A nanobody against a cyanobacterial heavy-metal-associated domain

The target was a heavy-metal-associated domain-containing protein from Cyanobacteriota.

Target sequence: MPIQLYVPSIICKNCADKVAQAIVNTDPKAAVKIDLETKHVEAETQATELAVRTAIAAIGTQSTKKRLRK

Starting nanobody, numbered sequentially: QVQLVESGGGSVQAGGSLRLSCAASGYTSSIYFMGWFRQAPGKEREGVAALRTSGGSTYYADSVKGRFTVSLDNAKNTVYLQMNSLKPEDTALYYCAATTFYINDRLDPEAYNYWGQGTQVTVSA

This is the structural model for those sequences.
């Protein structure tokens, strides 16, 4: 099951790339998809959600679990 | 819903050059990498060259380094593969591919979720 997070600080593609790279550094086999409009991050990975959120926090970025859409 | 349309394939003598083009349309803003893959008869599909759509970083298979150049025209969402110094072993069906996933192995065909139909490149001895 892919990990789904909301990362509100992703405001541009370069920011999204940094988040995606942090996840890939944690699990080199991860595949990360980021939606810039919704700021949702989807990661297919063997890493735990805690490890992924820790990697994102280490680059100075906050995350939460993906919220349900309105 | 990304559509990819390749062109530029053909036949050439060894030592010659060809340029492949791949036009992307649809939801292209979500693409992280675009690239070229090839499959010769009886072989598995292999990565040839890829680039990151933001920043323009490029990645090449060792067998083509120095001979092939991948580039992107962002305004046209079109990726090119300039193939120089072609060898008979470069003969293959060449595919353009794109991925909406950020991945570590940029030349892994399993990581790409959009594919073109392929264009044949044949290099004669």
């Amino acid at each position: 099951m892919p990990i789904q997070l909301y990362v509100p600080s992703i405001i541009c593609k370069n920011c999204a790339d940094k988040v995606a790279q942090a996840i890939v550094n944690t699990d080199p086999k991860a595949a990360v998809k980021i939606d810039l409009e919704t700021k949702h991050v989807e990661a297919e990975t063997q890493a735990t959600e805690l490890a992924v959120r820790t990697a994102i926090a280490a680059i100075g970025t906050q995350s939460t679990k993906k919220r349900l859409r309105k | 819903q990304v559509q990819l349309v390749e062109s530029g394939g053909g036949s050439v003598q060894a030592g010659g050059s060809l340029r492949l083009s791949c036009a992307a349309s649809g939801y292209t803003s979500s693409i992280y990498f675009m690239g070229w893959f090839r499959q010769a008869p009886g072989k598995e599909r292999e990565g040839v060259a890829a680039l990151r759509t933001s920043g323009g970083s490029t990645y090449y298979a060792d067998s083509v380094k120095g001979r092939f150049t991948v580039s992107l025209d962002n305004a046209k969402n079109t990726v090119y593969l300039q193939m120089n110094s072609l060898k008979p072993e470069d003969t293959a069906l060449y595919y353009c591919a794109a991925t909406t996933f950020y991945i570590n192995d940029r030349l892994d065909p399993e990581a790409y979720n959009y594919w073109g139909q392929g264009t044949q490149v044949t290099v004669s001895a």

All structures and binding outcomes were computed rather than measured.

The first candidate, I103D in the binder's CDR3, was predicted to be less sticky toward the target than the starting sequence. Neither version could be docked reliably, so no contact explained the cost of replacing a hydrophobic side chain with an acid.

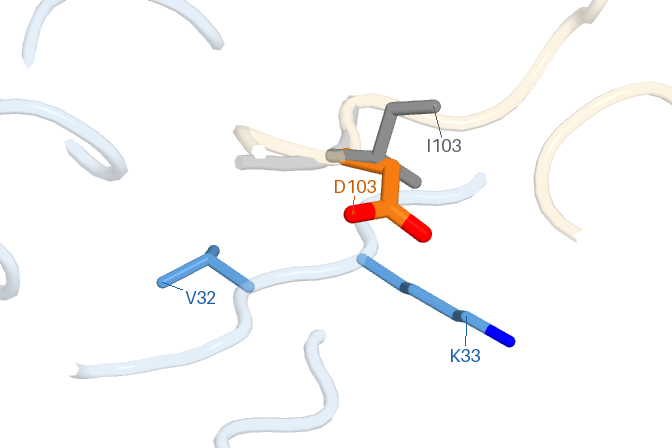
I103D near target V32 and K33, with the old binder laid onto the new pose, the old side chain in gray, the new one in orange and target residues in blue. These views use one predicted model apiece and draw its polar contacts as dashes; some don't hold up in repeat predictions, and the text doesn't count them.

The binder with Y32T, in CDR1, was expected to bind less avidly than the parent sequence. The mutation traded an aromatic ring for a small polar group, but the binding mode remained too uncertain to show why that mattered.

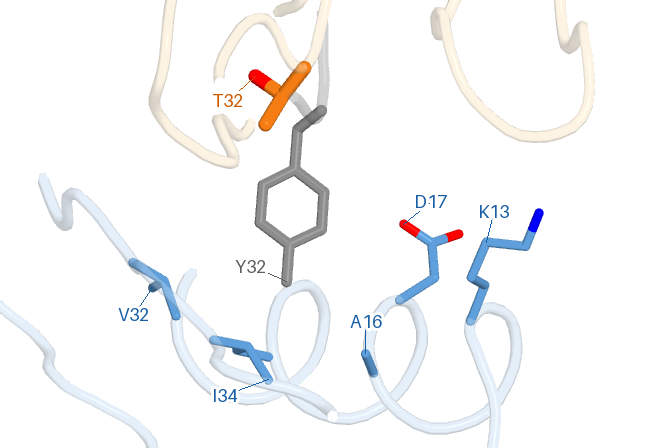
Y32T with target K13, A16, D17, V32 and I34.

Benchmarked against the parent sequence, the CDR3 mutation R106H came out about equal in predicted binding. Neither arginine nor histidine yielded a trustworthy complex, and the mutation was set aside.

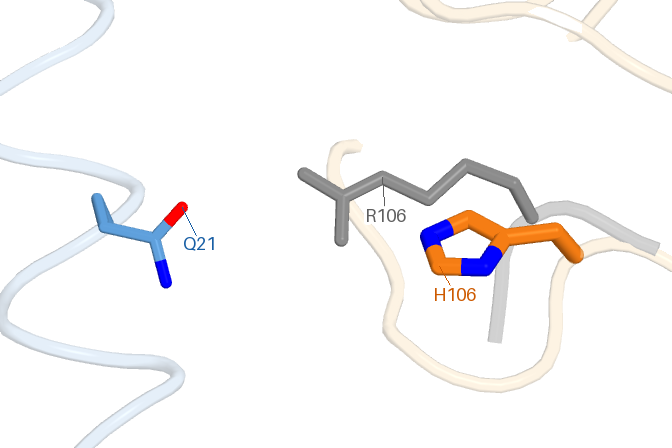
R106H with target Q21.

When T53Q was introduced into CDR2, the modelled complex was essentially no different in strength. The longer polar side chain left the orientation unresolved, and the starting sequence remained the parent.

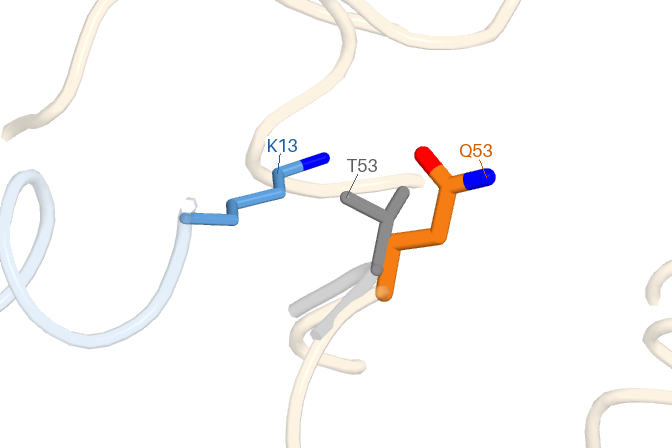
T53Q with target K13.

Y32W appeared to leave predicted affinity far higher. Where the tyrosine had given no dependable arrangement, the tryptophan lay against K13, A16 and D17 of a target helix and I34 of a strand. Its broad indole probably spanned these elements better than tyrosine or threonine could, covering both nonpolar residues and the carbon stems of charged ones. This candidate became the parent sequence.

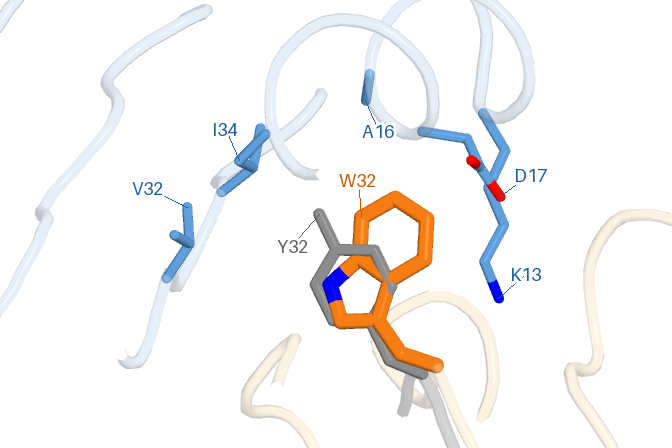
Y32W with target K13, A16, D17, V32 and I34.

In CDR2, S54W rendered the binder less sticky in the prediction. The serine had hydrogen-bonded to target D17, whereas the tryptophan rested on target K13 and N14, and neighboring binder T53 lost its hydrogen bond to K13. The added surface apparently did not repay the lost polar contacts, and serine was retained.

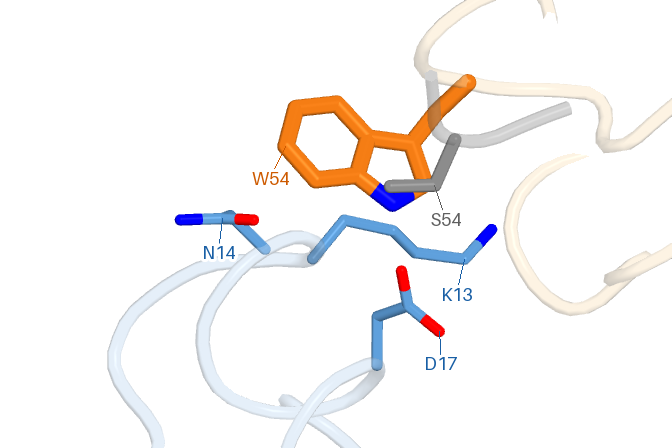
S54W with target K13, N14 and D17.

The candidate with F101Y, in CDR3, was expected to bind about as avidly as the parent sequence. Both rings lay over A31 and K33 of the target strand, suggesting that the extra hydroxyl was tolerated but contributed little. The parent was unchanged.

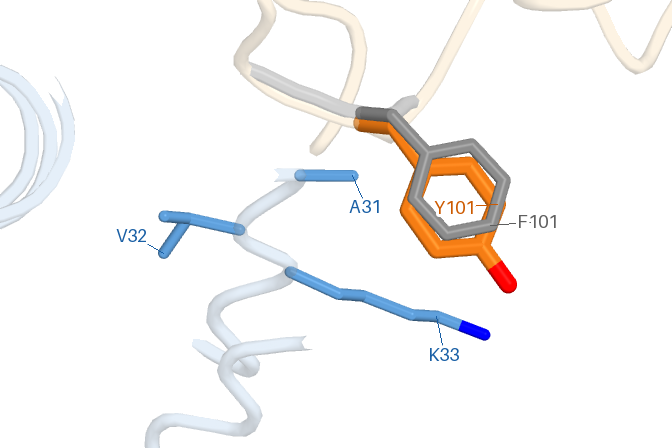
F101Y with target A31, V32 and K33.

Set against the parent sequence, a candidate combining W32F, N104S and R106G fell far lower in predicted binding. In the parent, binder W32 had bridged helix and strand, N104 had leaned on target P28, and R106 had hydrogen-bonded to target Q21. With all three side chains reduced, the complex could no longer be placed reliably. Loss of the indole was a plausible cause, although the mutations could not be judged separately.

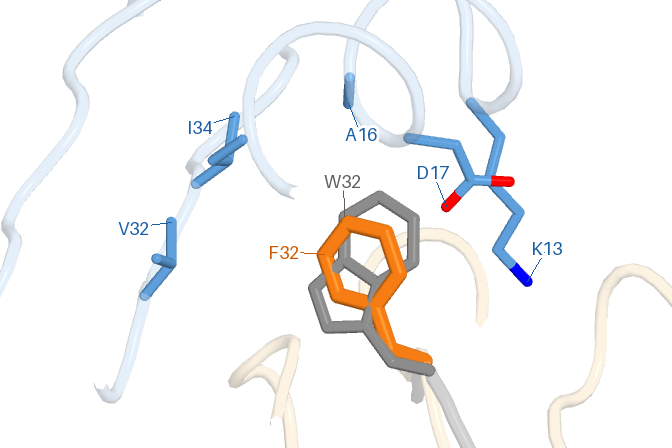
W32F with target K13, A16, D17, V32 and I34.

When I31F was introduced into CDR1, the modelled complex was weaker. Either residue hydrogen-bonded to target K13 through its backbone, so the ring brought no new contact, while binder F101 lost touch with target A31. The bulkier residue may have shifted the fit of the loops, and it was not kept.

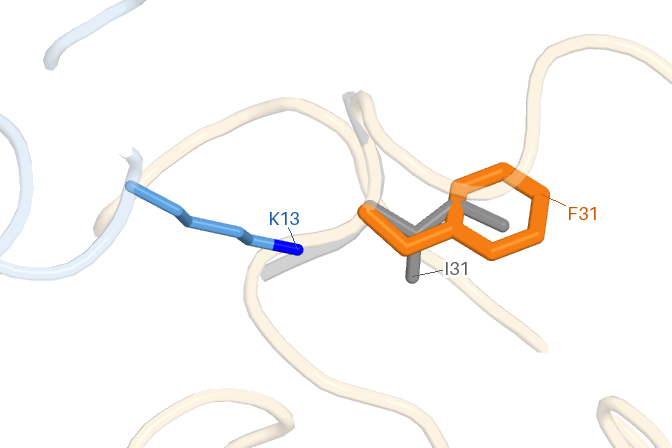
I31F with target K13.

Y102F, in CDR3, raised the predicted affinity. The tyrosine had hydrogen-bonded to target D17 and Q21 while lying against those residues and A20, V24 and V32. Phenylalanine gave up the side-chain hydrogen bonds and the D17 contact, but kept the remaining packing and a backbone-to-backbone hydrogen bond with target V32. Elsewhere, binder R52 gained a hydrogen bond to Q21, and binder S54 lost its bond to D17. A plain ring probably suited this largely nonpolar patch, with removal of the hydroxyl perhaps freeing Q21 for the arginine. This candidate became the parent sequence.

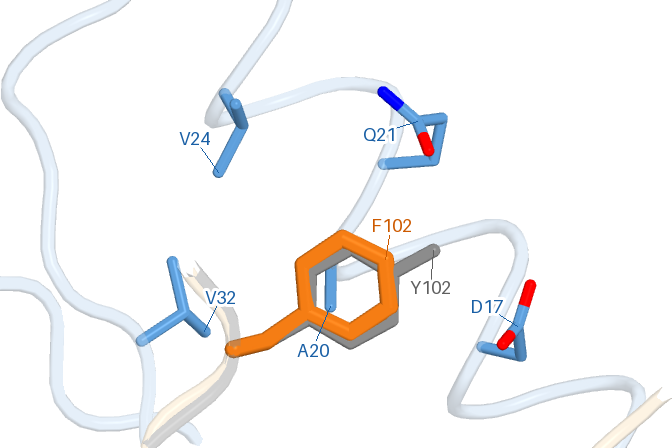
Y102F with target D17, A20, Q21, V24 and V32.

On this background, S54W was predicted to make the binder far less sticky. The serine had been hydrogen-bonded to target N14 and nestled against D17, and the tryptophan instead met K13 and N14. The hydrogen bonds from binder R52 to target Q21 and from binder T53 to target K13 both disappeared, suggesting that the large ring disturbed CDR2 beyond its own position.

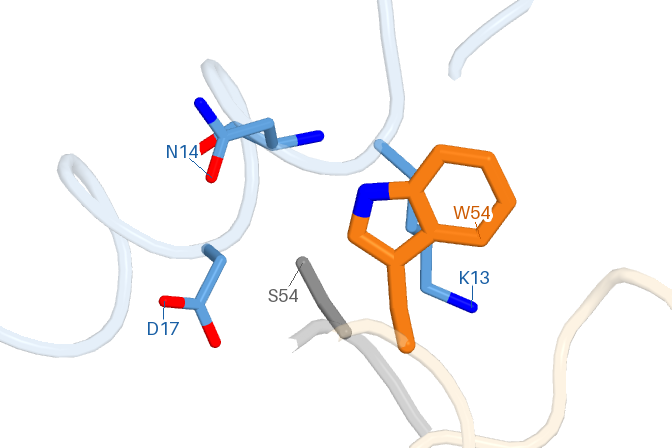
S54W with target K13, N14 and D17.

The binder carrying T100E, F101Y and I103V, all in CDR3, was expected to bind more avidly than the parent sequence. Threonine 100 had only grazed target V32 and K33, whereas the glutamate formed a salt bridge with K33. Binder Y101 kept the contacts with target A31 and K33, and V103 still touched A31 as the isoleucine had. The charge pair was the likeliest source of the gain, since F101Y alone had earlier made little difference, but T100E was never tested by itself. All three mutations were carried forward.

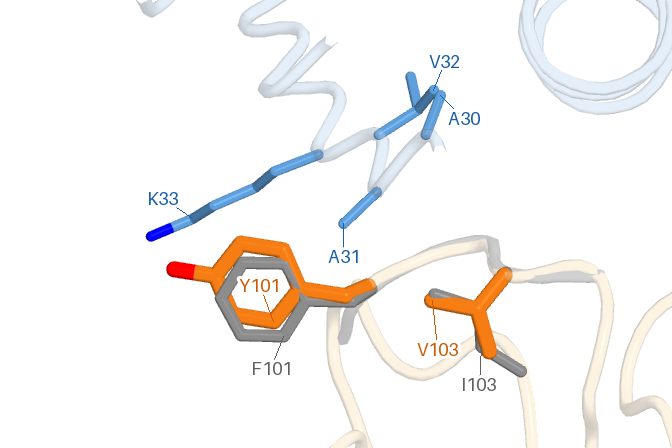
F101Y and I103V with target A30, A31, V32 and K33.

Compared with the new parent sequence, the F102V candidate stood far lower in predicted binding. Valine preserved the backbone hydrogen bond to target V32, but its side chain reached only A20, losing the ring's contacts with Q21, V24 and V32. Binder W32 also parted from target I34. Hydrophobicity alone thus seemed insufficient at position 102, where the side chain had to be large enough to reach from helix to strand.

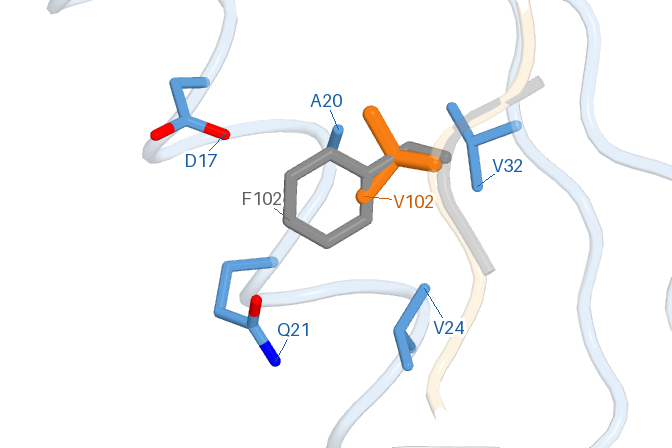
F102V with target D17, A20, Q21, V24 and V32.

When S30D, F102R and N104D were introduced together, the modelled complex was far weaker, and it no longer had a well-defined orientation. In the parent, binder S30 in CDR1 had merely brushed target K13, F102 had covered the patch around target A20, V24 and V32, and N104 had rested on target P28. Putting a charge on that nonpolar patch was probably costly, though the two aspartates may also have contributed.

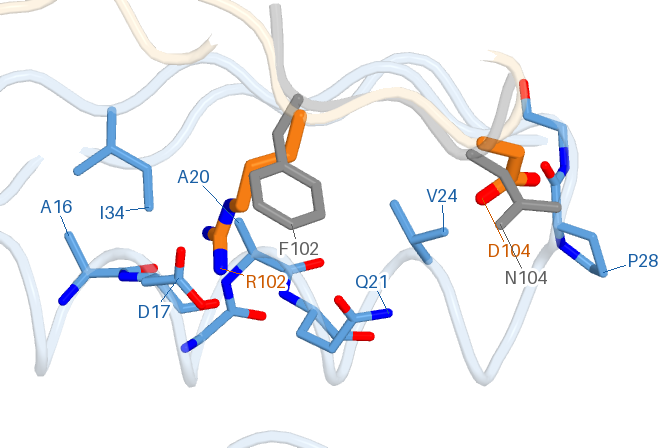
F102R and N104D, with the variant laid onto the earlier design's pose, near target residues including A20, Q21, V24 and P28.

Applied to the current parent sequence, S54W left predicted affinity lower. The serine's hydrogen bond and packing with target D17 gave way to a tryptophan contact with K13. Binder W32 gained a contact with target A20, but binder I31 and T53 lost their hydrogen bonds to K13, and F102 lost its packing against target V32. On every background tried, this tryptophan had settled against K13 and T53 had lost its bond to that lysine, consistent with crowding at a polar site.

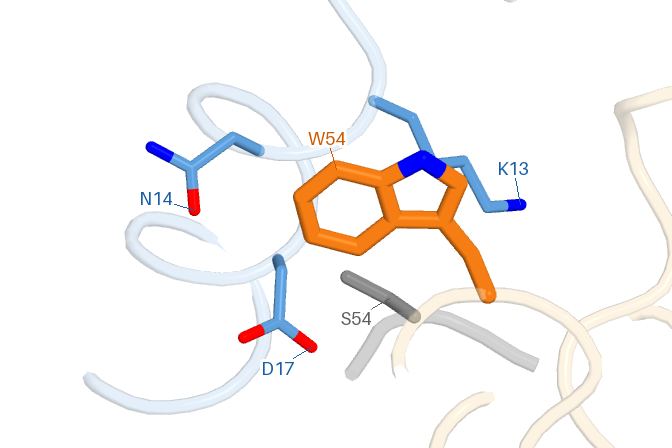
S54W with target K13, N14 and D17.

In CDR3, N104T rendered the binder about as sticky as before in the prediction. The asparagine had leaned on P28 in a target loop, while the threonine hydrogen-bonded to that residue's backbone. The two interactions seemed roughly interchangeable, and the mutation was not adopted.

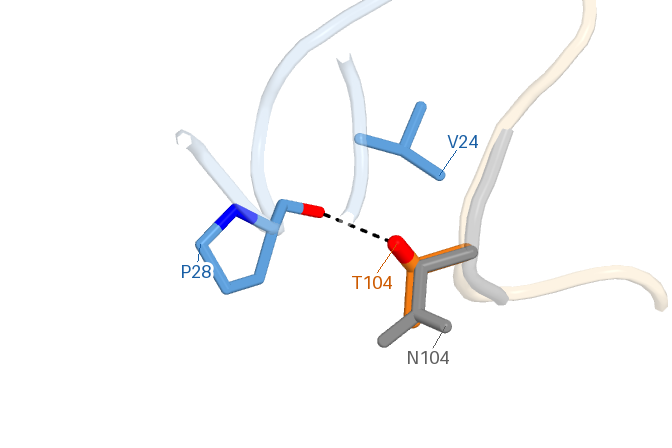
N104T with target V24 and P28.

The best design overall carried Y32W, T100E, F101Y, Y102F and I103V. It was predicted to bind far better than the starting nanobody, and its interface was modelled with confidence.

Final sequence: QVQLVESGGGSVQAGGSLRLSCAASGYTSSIWFMGWFRQAPGKEREGVAALRTSGGSTYYADSVKGRFTVSLDNAKNTVYLQMNSLKPEDTALYYCAATEYFVNDRLDPEAYNYWGQGTQVTVSA

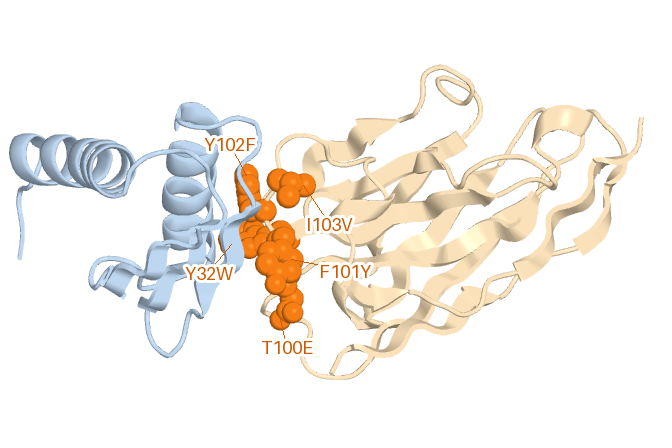
The whole final complex, with the target in pale blue, the binder in pale orange and the side chains that differ from the start as orange spheres.

For this target, the predictions favored two aromatic anchors reaching between helix and strand. Binder position 32 did best with tryptophan, against target K13, A16, D17 and I34. Position 102 did best with phenylalanine, against target A20, Q21, V24 and V32, with its backbone hydrogen-bonded to V32. Along the target strand, the favored combination was a glutamate at binder position 100 facing K33, either phenylalanine or tyrosine at 101, and a compact hydrophobic residue at 103 against A31. Position 104 accepted asparagine or threonine beside target P28.

Around the target helix, the preferred design made polar contacts. Binder R52 formed a salt bridge with D17 and a hydrogen bond to Q21, a small serine at 54 bonded to D17, and T53 and the backbones of S29 and I31 engaged K13. The predictions disfavored shrinking either aromatic anchor, adding a bulky ring at 31 or 54, and placing an acid at 103. They also disfavored a charge at 102, although that was seen only alongside other mutations.